# A minibinder against FliE

The target was the bacterial flagellar hook-basal body complex protein FliE.

Target sequence: MEIKPLNGFSPVYDKQKTNDGGPLESFKDFLLWVDAQQKKAESIKEAVLKGEDVPLHTMVLEFEKANVALQLLIQVRNKLLDAFQELSRMQI

Starting binder: DLADEIIAVLSNDGGSDESQMKLIKAFIKIMLAVAKTGGLSKKTKKKLKKIAKDLKKQAKKIKEANDDLKDLAEEIIEALDELIQ

Backbone model:
């Protein structure tokens, strides 16, 4: 049975999960989301190179989303490095 | 935020060192699986490879410093090498 939500739901934010995988499945979704932001930004760059008119507000928004997505990925890297550092007395 | 949720799991999974290492390995395996499906943008792929190189440096230190975690560290290094390649 598929849900047909009315306007007023957040269709971009899909929360139909009942999965016990939790944080690991969320990490996979996060990586795919980061990649989607890069692809949107690249699509806009390609449109501009073809001579299409892209509204300035669209360009600024989508490029900022792509940059924010990469910054979030860097935060994950930092936490993975911190976790390694805590595992042993290997710093030195 | 999704990144915050992941960070919380890495910070709050107070288990043995082995359990924590296995959790880190699971995250790395997901990075590798996503990278291997293909179709990733050039920027995403480049960033994941950079992250893998940073993590490999730490995994090598664990491998040489901690005999109890040596085998898990080797498994992690292998996964990271596939991602870097």
């Amino acid at each position: 049975m598929e849900i047909k939500p009315l306007n007023g739901f957040s269709p971009v934010y899909d929360k139909q999960k009942t999965n016990d995988g939790g944080p690991l499945e969320s990490f996979k979704d996060f990586l795919l989301w980061v990649d989607a932001q890069q692809k949107k930004a690249e699509s806009i760059k390609e449109a501009v190179l073809k001579g299409e008119d892209v509204p300035l507000h669209t360009m600024v928004l989508e490029f900022e989303k792509a940059n924010v997505a990469l910054q979030l990925l860097i935060q994950v890297r930092n936490k993975l490095l911190d976790a390694f550092q805590e595992l042993s007395r290997m710093q030195i | 935020d999704l990144a915050d949720e992941i960070i919380a799991v890495l910070s709050n999974d107070g288990g043995s060192d082995e359990s924590q290492m296995k959790l880190i390995k699971a995250f790395i395996k997901i990075m590798l699986a996503v990278a291997k499906t293909g179709g990733l943008s050039k920027k995403t792929k480049k960033k994941l490879k950079k992250i893998a190189k940073d993590l490999k440096k730490q995994a090598k230190k664990i491998k040489e410093a901690n005999d109890d975690l040596k085998d898990l560290a080797e498994e992690i290094i292998e996964a990271l090498d596939e991602l870097i390649q």

Every structure and outcome described here came from computation, and no affinity was measured.

## Binder helix 3 and the loop before it

We began with L40I+Q58R. The binder's loop residue L40 lay against target D35, and its Q58, in helix 3, against target L81 and F84. Predicted binding was reduced. I40 still met D35, but R58 kept only F84, and binder L10 lost target K79. A positive charge may suit that greasy patch poorly, though either swap could have been responsible.

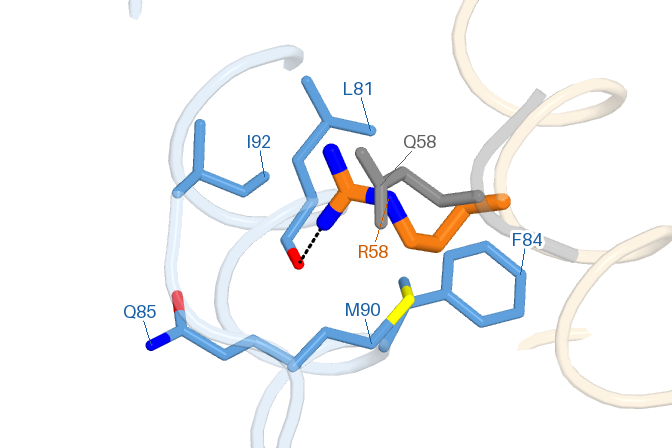
Q58R near target L81, F84 and Q85, with the old side chain gray, the new one orange and the target's residues blue. Here and below, any dashes link polar atoms that lie close in one sampled model; only those that persist from model to model count as bonds in the text.

In L10I+A26M+G39V, binder L10 in helix 1 had touched target K79 and L80, A26 in helix 2 had touched target L24, and the backbone of loop residue G39 had hydrogen-bonded to target K39. The variant was predicted to be deleterious. All these contacts survived, so they offered no explanation. Valine might have strained a loop that glycine let bend freely.

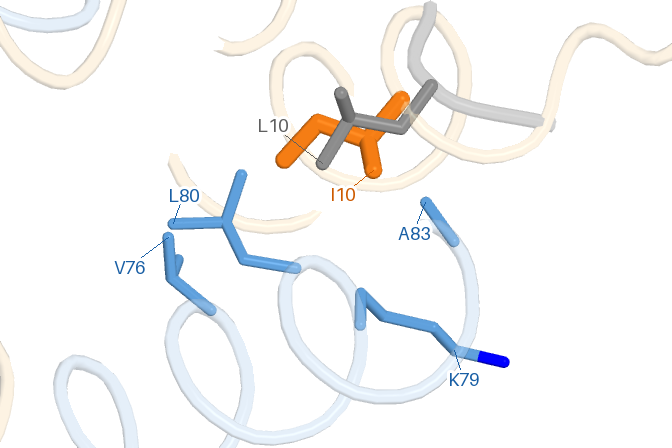
L10I beside target V76, K79, L80 and A83.

K47L+L48A+D54I fell entirely within helix 3. Binder K47 had rested on target L70 and L73, L48 on L73, and D54 on R77 and L81, forming a salt bridge with R77. Predicted binding was sharply reduced, and no reliable complex emerged. Giving up a charge pair while shrinking a hydrophobic side chain probably cost this helix too much of its hold.

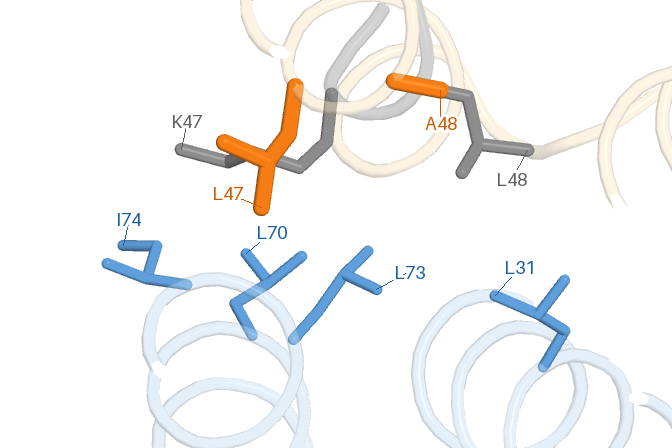
K47L+L48A with target L31, L70, L73 and I74.

Next came D17M+I51E. The binder's D17, in helix 2, had met target L87, while I51, in helix 3, had covered target L73 and R77. The pair was predicted to be strongly deleterious, leaving the binder's placement uncertain. Glutamate might have paired with R77, but pressing a charge against L73 could well have outweighed that. The methionine's share was unknown.

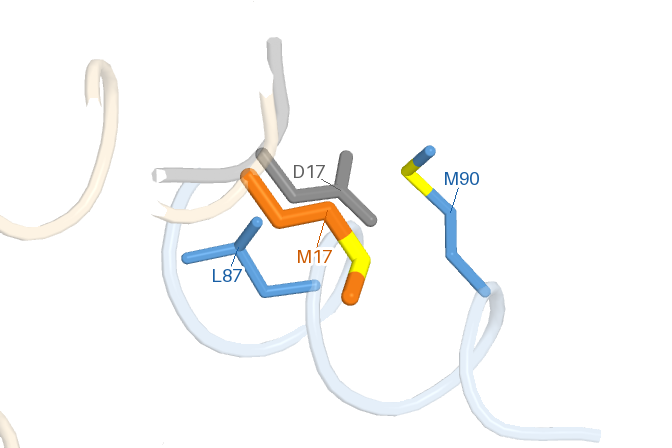
D17M next to target L87 and M90.

## The surfaces around target F27 and F84

I6M+M21R replaced binder I6, which sat in helix 1 against target F27 and F30, and M21, which sat in helix 2 against target F84 and L87. Predicted binding was reduced. M6 met target P23, S26 and F27 but missed F30, and R21 retained only L87. Although binder I28 picked up F84, several other contacts disappeared. Each new side chain had let go of an aromatic ring, a plausible source of the loss.

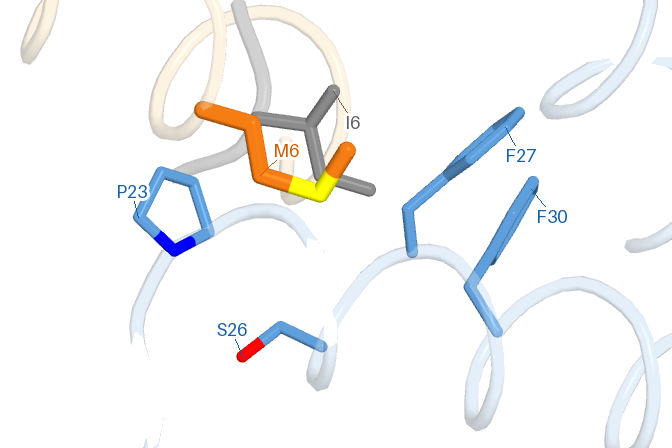
I6M among target P23, S26, F27 and F30.

In L2P+I30V, binder L2, at the start of helix 1, had touched target S26 and F30. Binder I30, in helix 2, had touched target L24, F27 and K28. This combination was predicted to be beneficial, and it became the running best. P2 met target F30 and L72, V30 kept the isoleucine's partners, and binder I28 gained target F84. Proline is well tolerated in a helix's first turn, and the smaller valine may have let the helices settle more comfortably, but neither was tried alone.

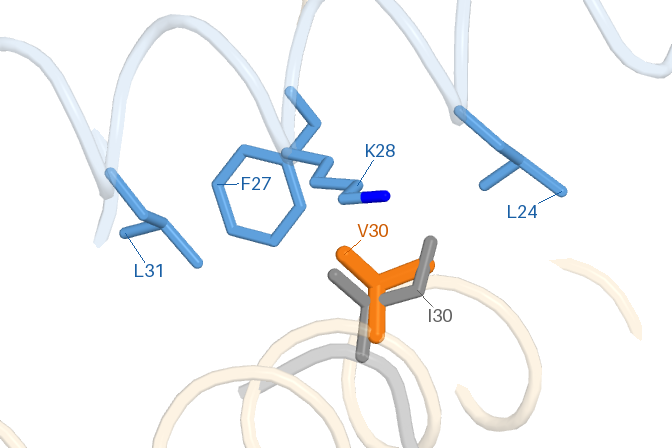
I30V facing target L24, F27, K28 and L31.

On that background we had D13E+L55G. The binder's loop residue D13 had no lasting contact with FliE, whereas L55, in helix 3, lay across target L80, L81 and F84. The variant was predicted to be deleterious. E13 also made no lasting contact, G55 merely grazed L81 and F84, and binder M21 and A59 lost F84, despite some gains elsewhere. Glycine probably left a hollow in the hydrophobic patch and loosened the helix.

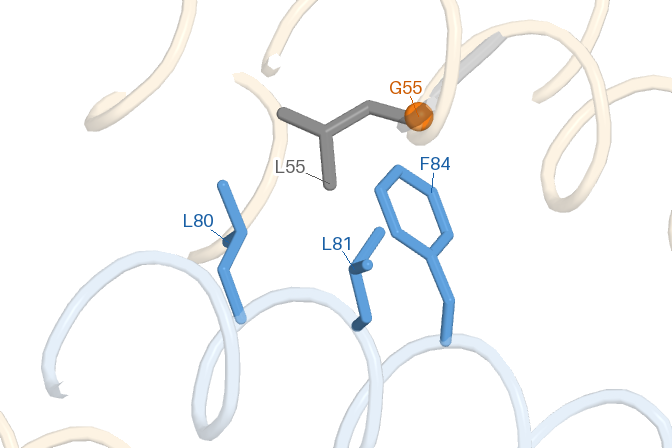
L55G opposite target L80, L81 and F84.

I7K+L10R+V34T altered binder I7 and L10, both then against target K79, and V34, in helix 2 against target L31. Predicted binding was essentially unchanged, so the running best stayed. K7 and R10 made no persistent contact, perhaps repelled by K79, while the valine-shaped T34 kept L31. Binder Q20 gained a hydrogen bond to the backbone of target A83, and a few other contacts lapsed. Packing against K79 seemed dispensable here.

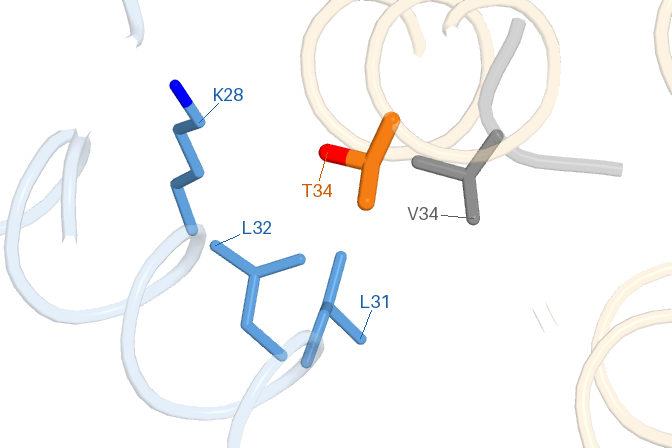
V34T beside target K28, L31 and L32.

Then came I7R+V30L+L55E. Binder I7 had leaned on target K79, V30 on L24, F27 and K28, and L55 on L80, L81 and F84. Predicted binding was greatly reduced, with no dependable binding mode. Since lysine had been tolerated at position 7, the arginine seemed the weakest suspect. Burying glutamate among hydrophobic residues was a likelier cause, though the leucine could also have contributed.

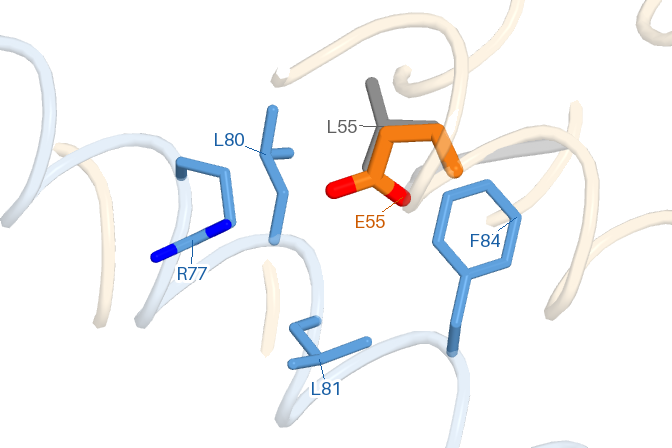
L55E with target R77, L80, L81 and F84.

S11V+V30L+L55M revisited binder V30 and L55, with those same partners, and added S11, which only brushed target K79 from helix 1. The set was predicted to be strongly deleterious. V11 had no stable contact, L30 kept the valine's partners, and M55 lost target L81. Binder I28 and A59 lost target F84, although binder D4 gained a salt bridge to K79. Both variants with V30L had fared very badly, suggesting that leucine's shape fitted poorly, but both had also replaced L55.

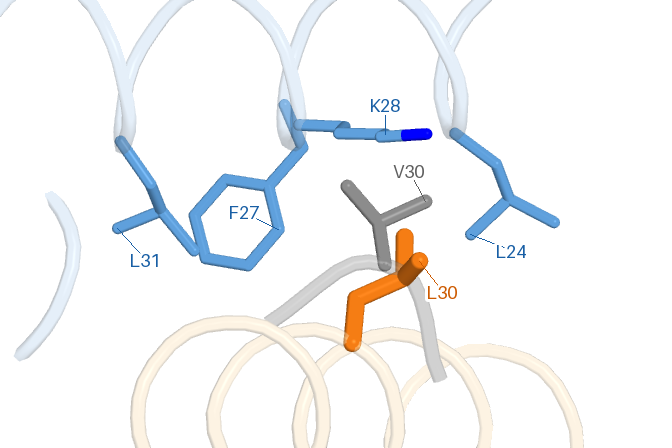
V30L against target L24, F27, K28 and L31.

## From binder helix 1 to the loop at target D35

A3Y+I7Q+V9M lay wholly in helix 1, where binder A3 had touched target Q75, I7 had touched K79, and V9 had touched P23. These swaps were predicted to be neutral and were not kept. Y3 added target K79, Q7 retained it, M9 added target L24, and binder E5 hydrogen-bonded to target S26. Extra contacts along what was probably the rim of the interface brought no net gain.

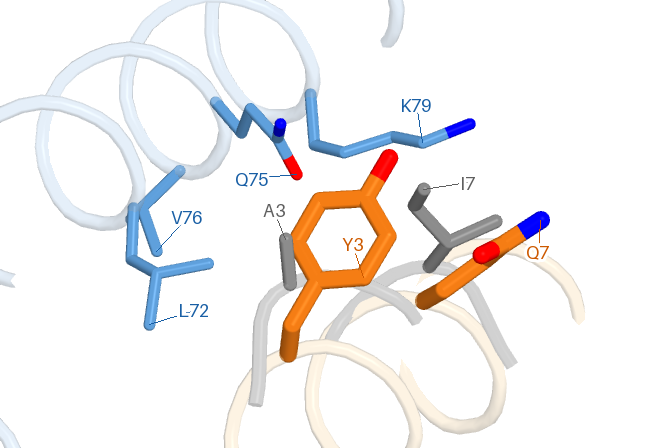
A3Y+I7Q near target L72, Q75, V76 and K79.

A3F+D17P+Q58E involved three helices. Binder A3 had met target Q75, D17 had met L87, and Q58 at this point met only F84. Predicted binding was improved, making this the running best. F3 reached target F30 and L72 as well as Q75, P17 skimmed L87 and M90, and E58 lay against F84 and Q85. Binder I6 gained target S26 and F30, and I7 gained V76, while P2 gave up F30 and D54 gave up L81. Phenylalanine plausibly filled a hydrophobic site that tyrosine had not reached, but the credit belonged to the set.

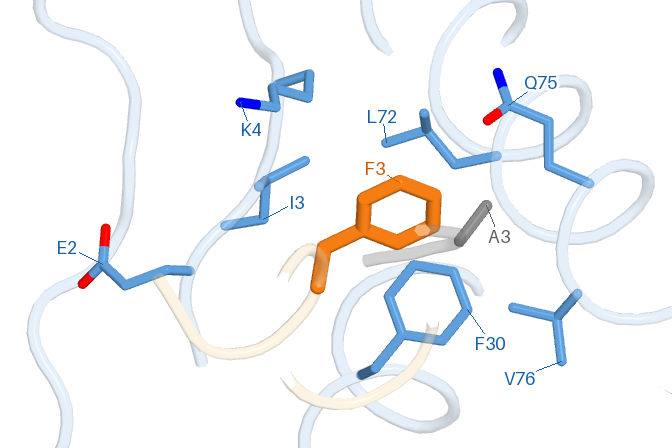
A3F with target F30, L72, Q75 and V76, the old binder laid onto the new pose.

Built on this design, L40R+S41R+E58L replaced binder L40, against target D35, and E58, against target F84 and Q85. It also replaced S41, which touched target K39 and hydrogen-bonded to D35 through both backbone and side chain. The predicted effect was severely deleterious, and no trustworthy complex was obtained. The arginines might have been drawn to D35, but they removed serine's hydroxyl and brought positive charge near target K39. The leucine's role could not be separated.

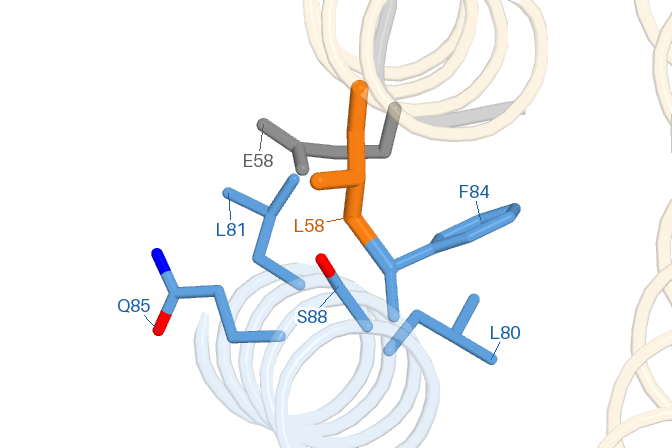
E58L near target L81, F84, Q85 and S88.

In P17N+M31E+S41Q, binder P17 had lightly touched target L87 and M90, M31 in helix 2 had covered target F27 and L31, and S41 had held D35 and K39. Predicted binding was reduced by a wide margin. N17 met L87, and E31 stayed against F27 and L31, an inhospitable place for a charge. Q41 touched target Q38 and K39 and kept the backbone bond to D35, but lost the side-chain bond. The misplaced charge and the missing bond were both plausible causes.

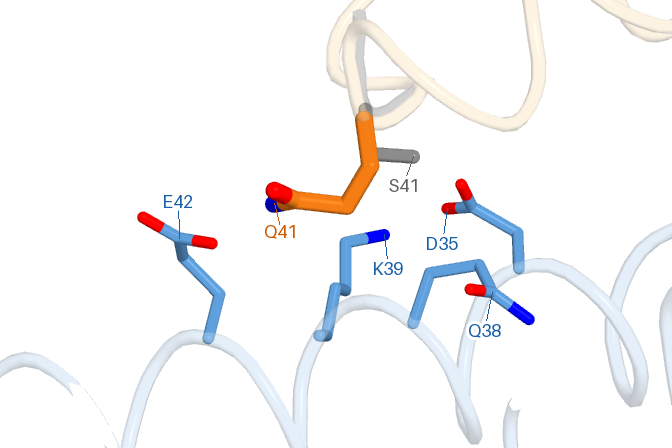
S41Q with target D35, Q38, K39 and E42.

## Binder helix 2 and the outer contacts

F27L+D68P changed the binder's F27, which rested on the target's L24 and F27, and its D68, in helix 4, which had no regular partner. Predicted binding was about unchanged, and the swaps were set aside. L27 kept the same partners and P68 touched target I92, while binder I24 lost target A83 and V34 lost K28. Position 27 apparently could manage with a hydrophobic side chain that was not aromatic.

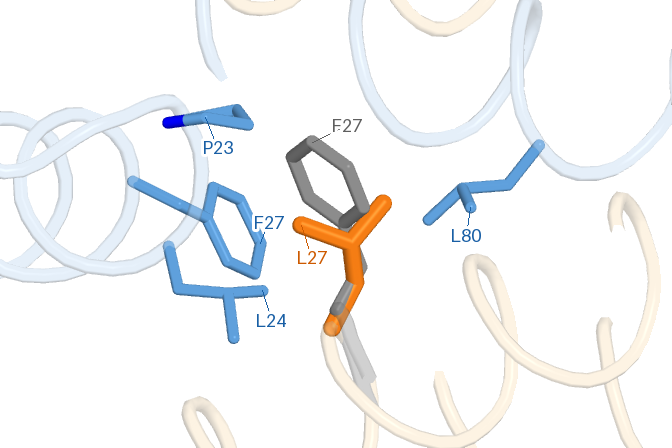
Binder F27L beside target P23, L24, F27 and L80.

For E5Q+V34D+E58R, binder E5 had touched target P23 and hydrogen-bonded to S26, V34 had met K28 and L31, and E58 had met F84 and Q85. The variant was predicted to be deleterious. Q5 kept only the hydrogen bond, and D34 made just glancing contact. R58 lay on L81 and F84 and hydrogen-bonded to L81's backbone. Position 34 had accepted threonine, so aspartate's charge or poor helix-forming tendency may have mattered. Arginine at 58 had also now appeared twice in variants that lost ground.

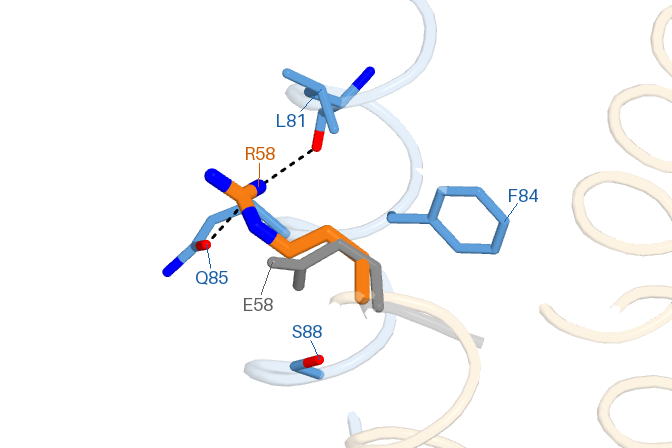
E58R with target L81, F84, Q85 and S88.

L40Y+L48F put aromatic rings in place of binder L40, against target D35, and L48, against target L73. Predicted binding was reduced. Y40 still met D35, F48 added target L31, and binder K47 reached target L70, while E58 lost Q85. The contacts gave no clear reason, though the rings may have crowded a region that leucine already filled.

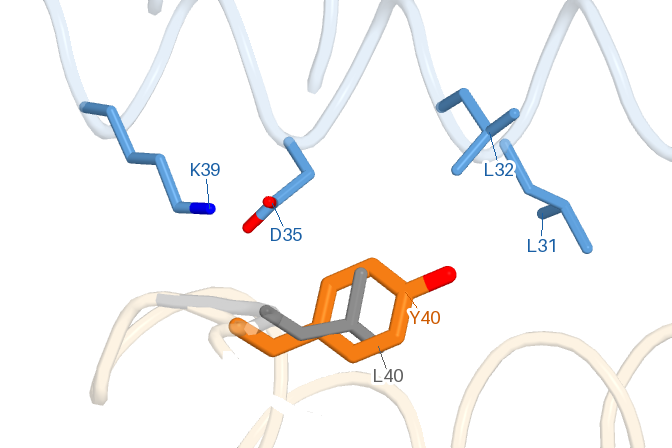
L40Y near target L31, L32, D35 and K39.

F3K+S11A+I76Y replaced binder F3, against target F30, L72 and Q75, and S11, by then hydrogen-bonded to target K79. It also replaced I76, in helix 4 against target F84. The combination was predicted to be deleterious. K3 kept only L72, A11 lost the hydrogen bond, and Y76 still met F84. Binder M31 also lost target L31. The result was consistent with a useful ring at position 3, without isolating it.

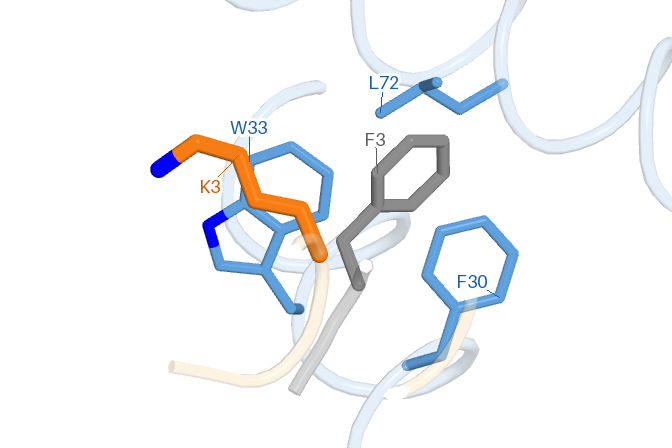
F3K with target F30, W33 and L72, the old binder laid onto the new pose.

## What FliE wants from a binder

The best design overall carried L2P+I30V and A3F+D17P+Q58E. Its predicted binding was greatly improved over the start, and its interface was modelled with confidence.

Final binder: DPFDEIIAVLSNDGGSPESQMKLIKAFIKVMLAVAKTGGLSKKTKKKLKKIAKDLKKEAKKIKEANDDLKDLAEEIIEALDELIQ

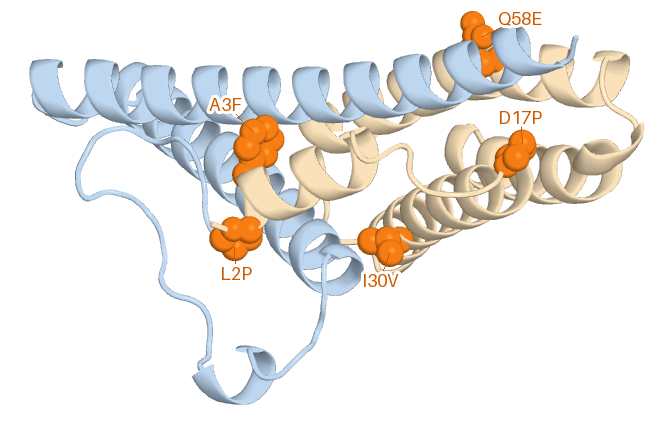
The whole final complex, with the target pale blue, the binder pale orange and the side chains that differ from the start as orange spheres.

Because swaps always came in groups, the preferences at single positions remained inferences. The predictions favored hydrophobic cover on two target surfaces. Around target L80, L81, F84 and L87, that meant leucine at binder position 55, supported by M21, I24, I28, I62 and I76. Around target L24, F27, F30 and L31, it meant isoleucine at 6, phenylalanine or leucine at 27, valine at 30 and methionine at 31. Phenylalanine at 3 extended this cover to target L72, while binder L48 and I51 covered target L73.

Among polar contacts, the favored designs kept binder S41 and T44 hydrogen-bonded to target D35, and binder D54 paired with target R77. The best also had glutamate at 58 and prolines at 2 and 17. Binder position 7 tolerated lysine or glutamine, and 34 tolerated threonine.

The predictions argued against charges at binder positions 21, 31, 51 and 55, glycine or methionine at 55, leucine at 30, arginine at 58, and replacing L40 or S41. Above all, they favored well-fitted hydrophobic side chains with the polar anchors intact, since added bulk or extra contacts alone did not reliably help.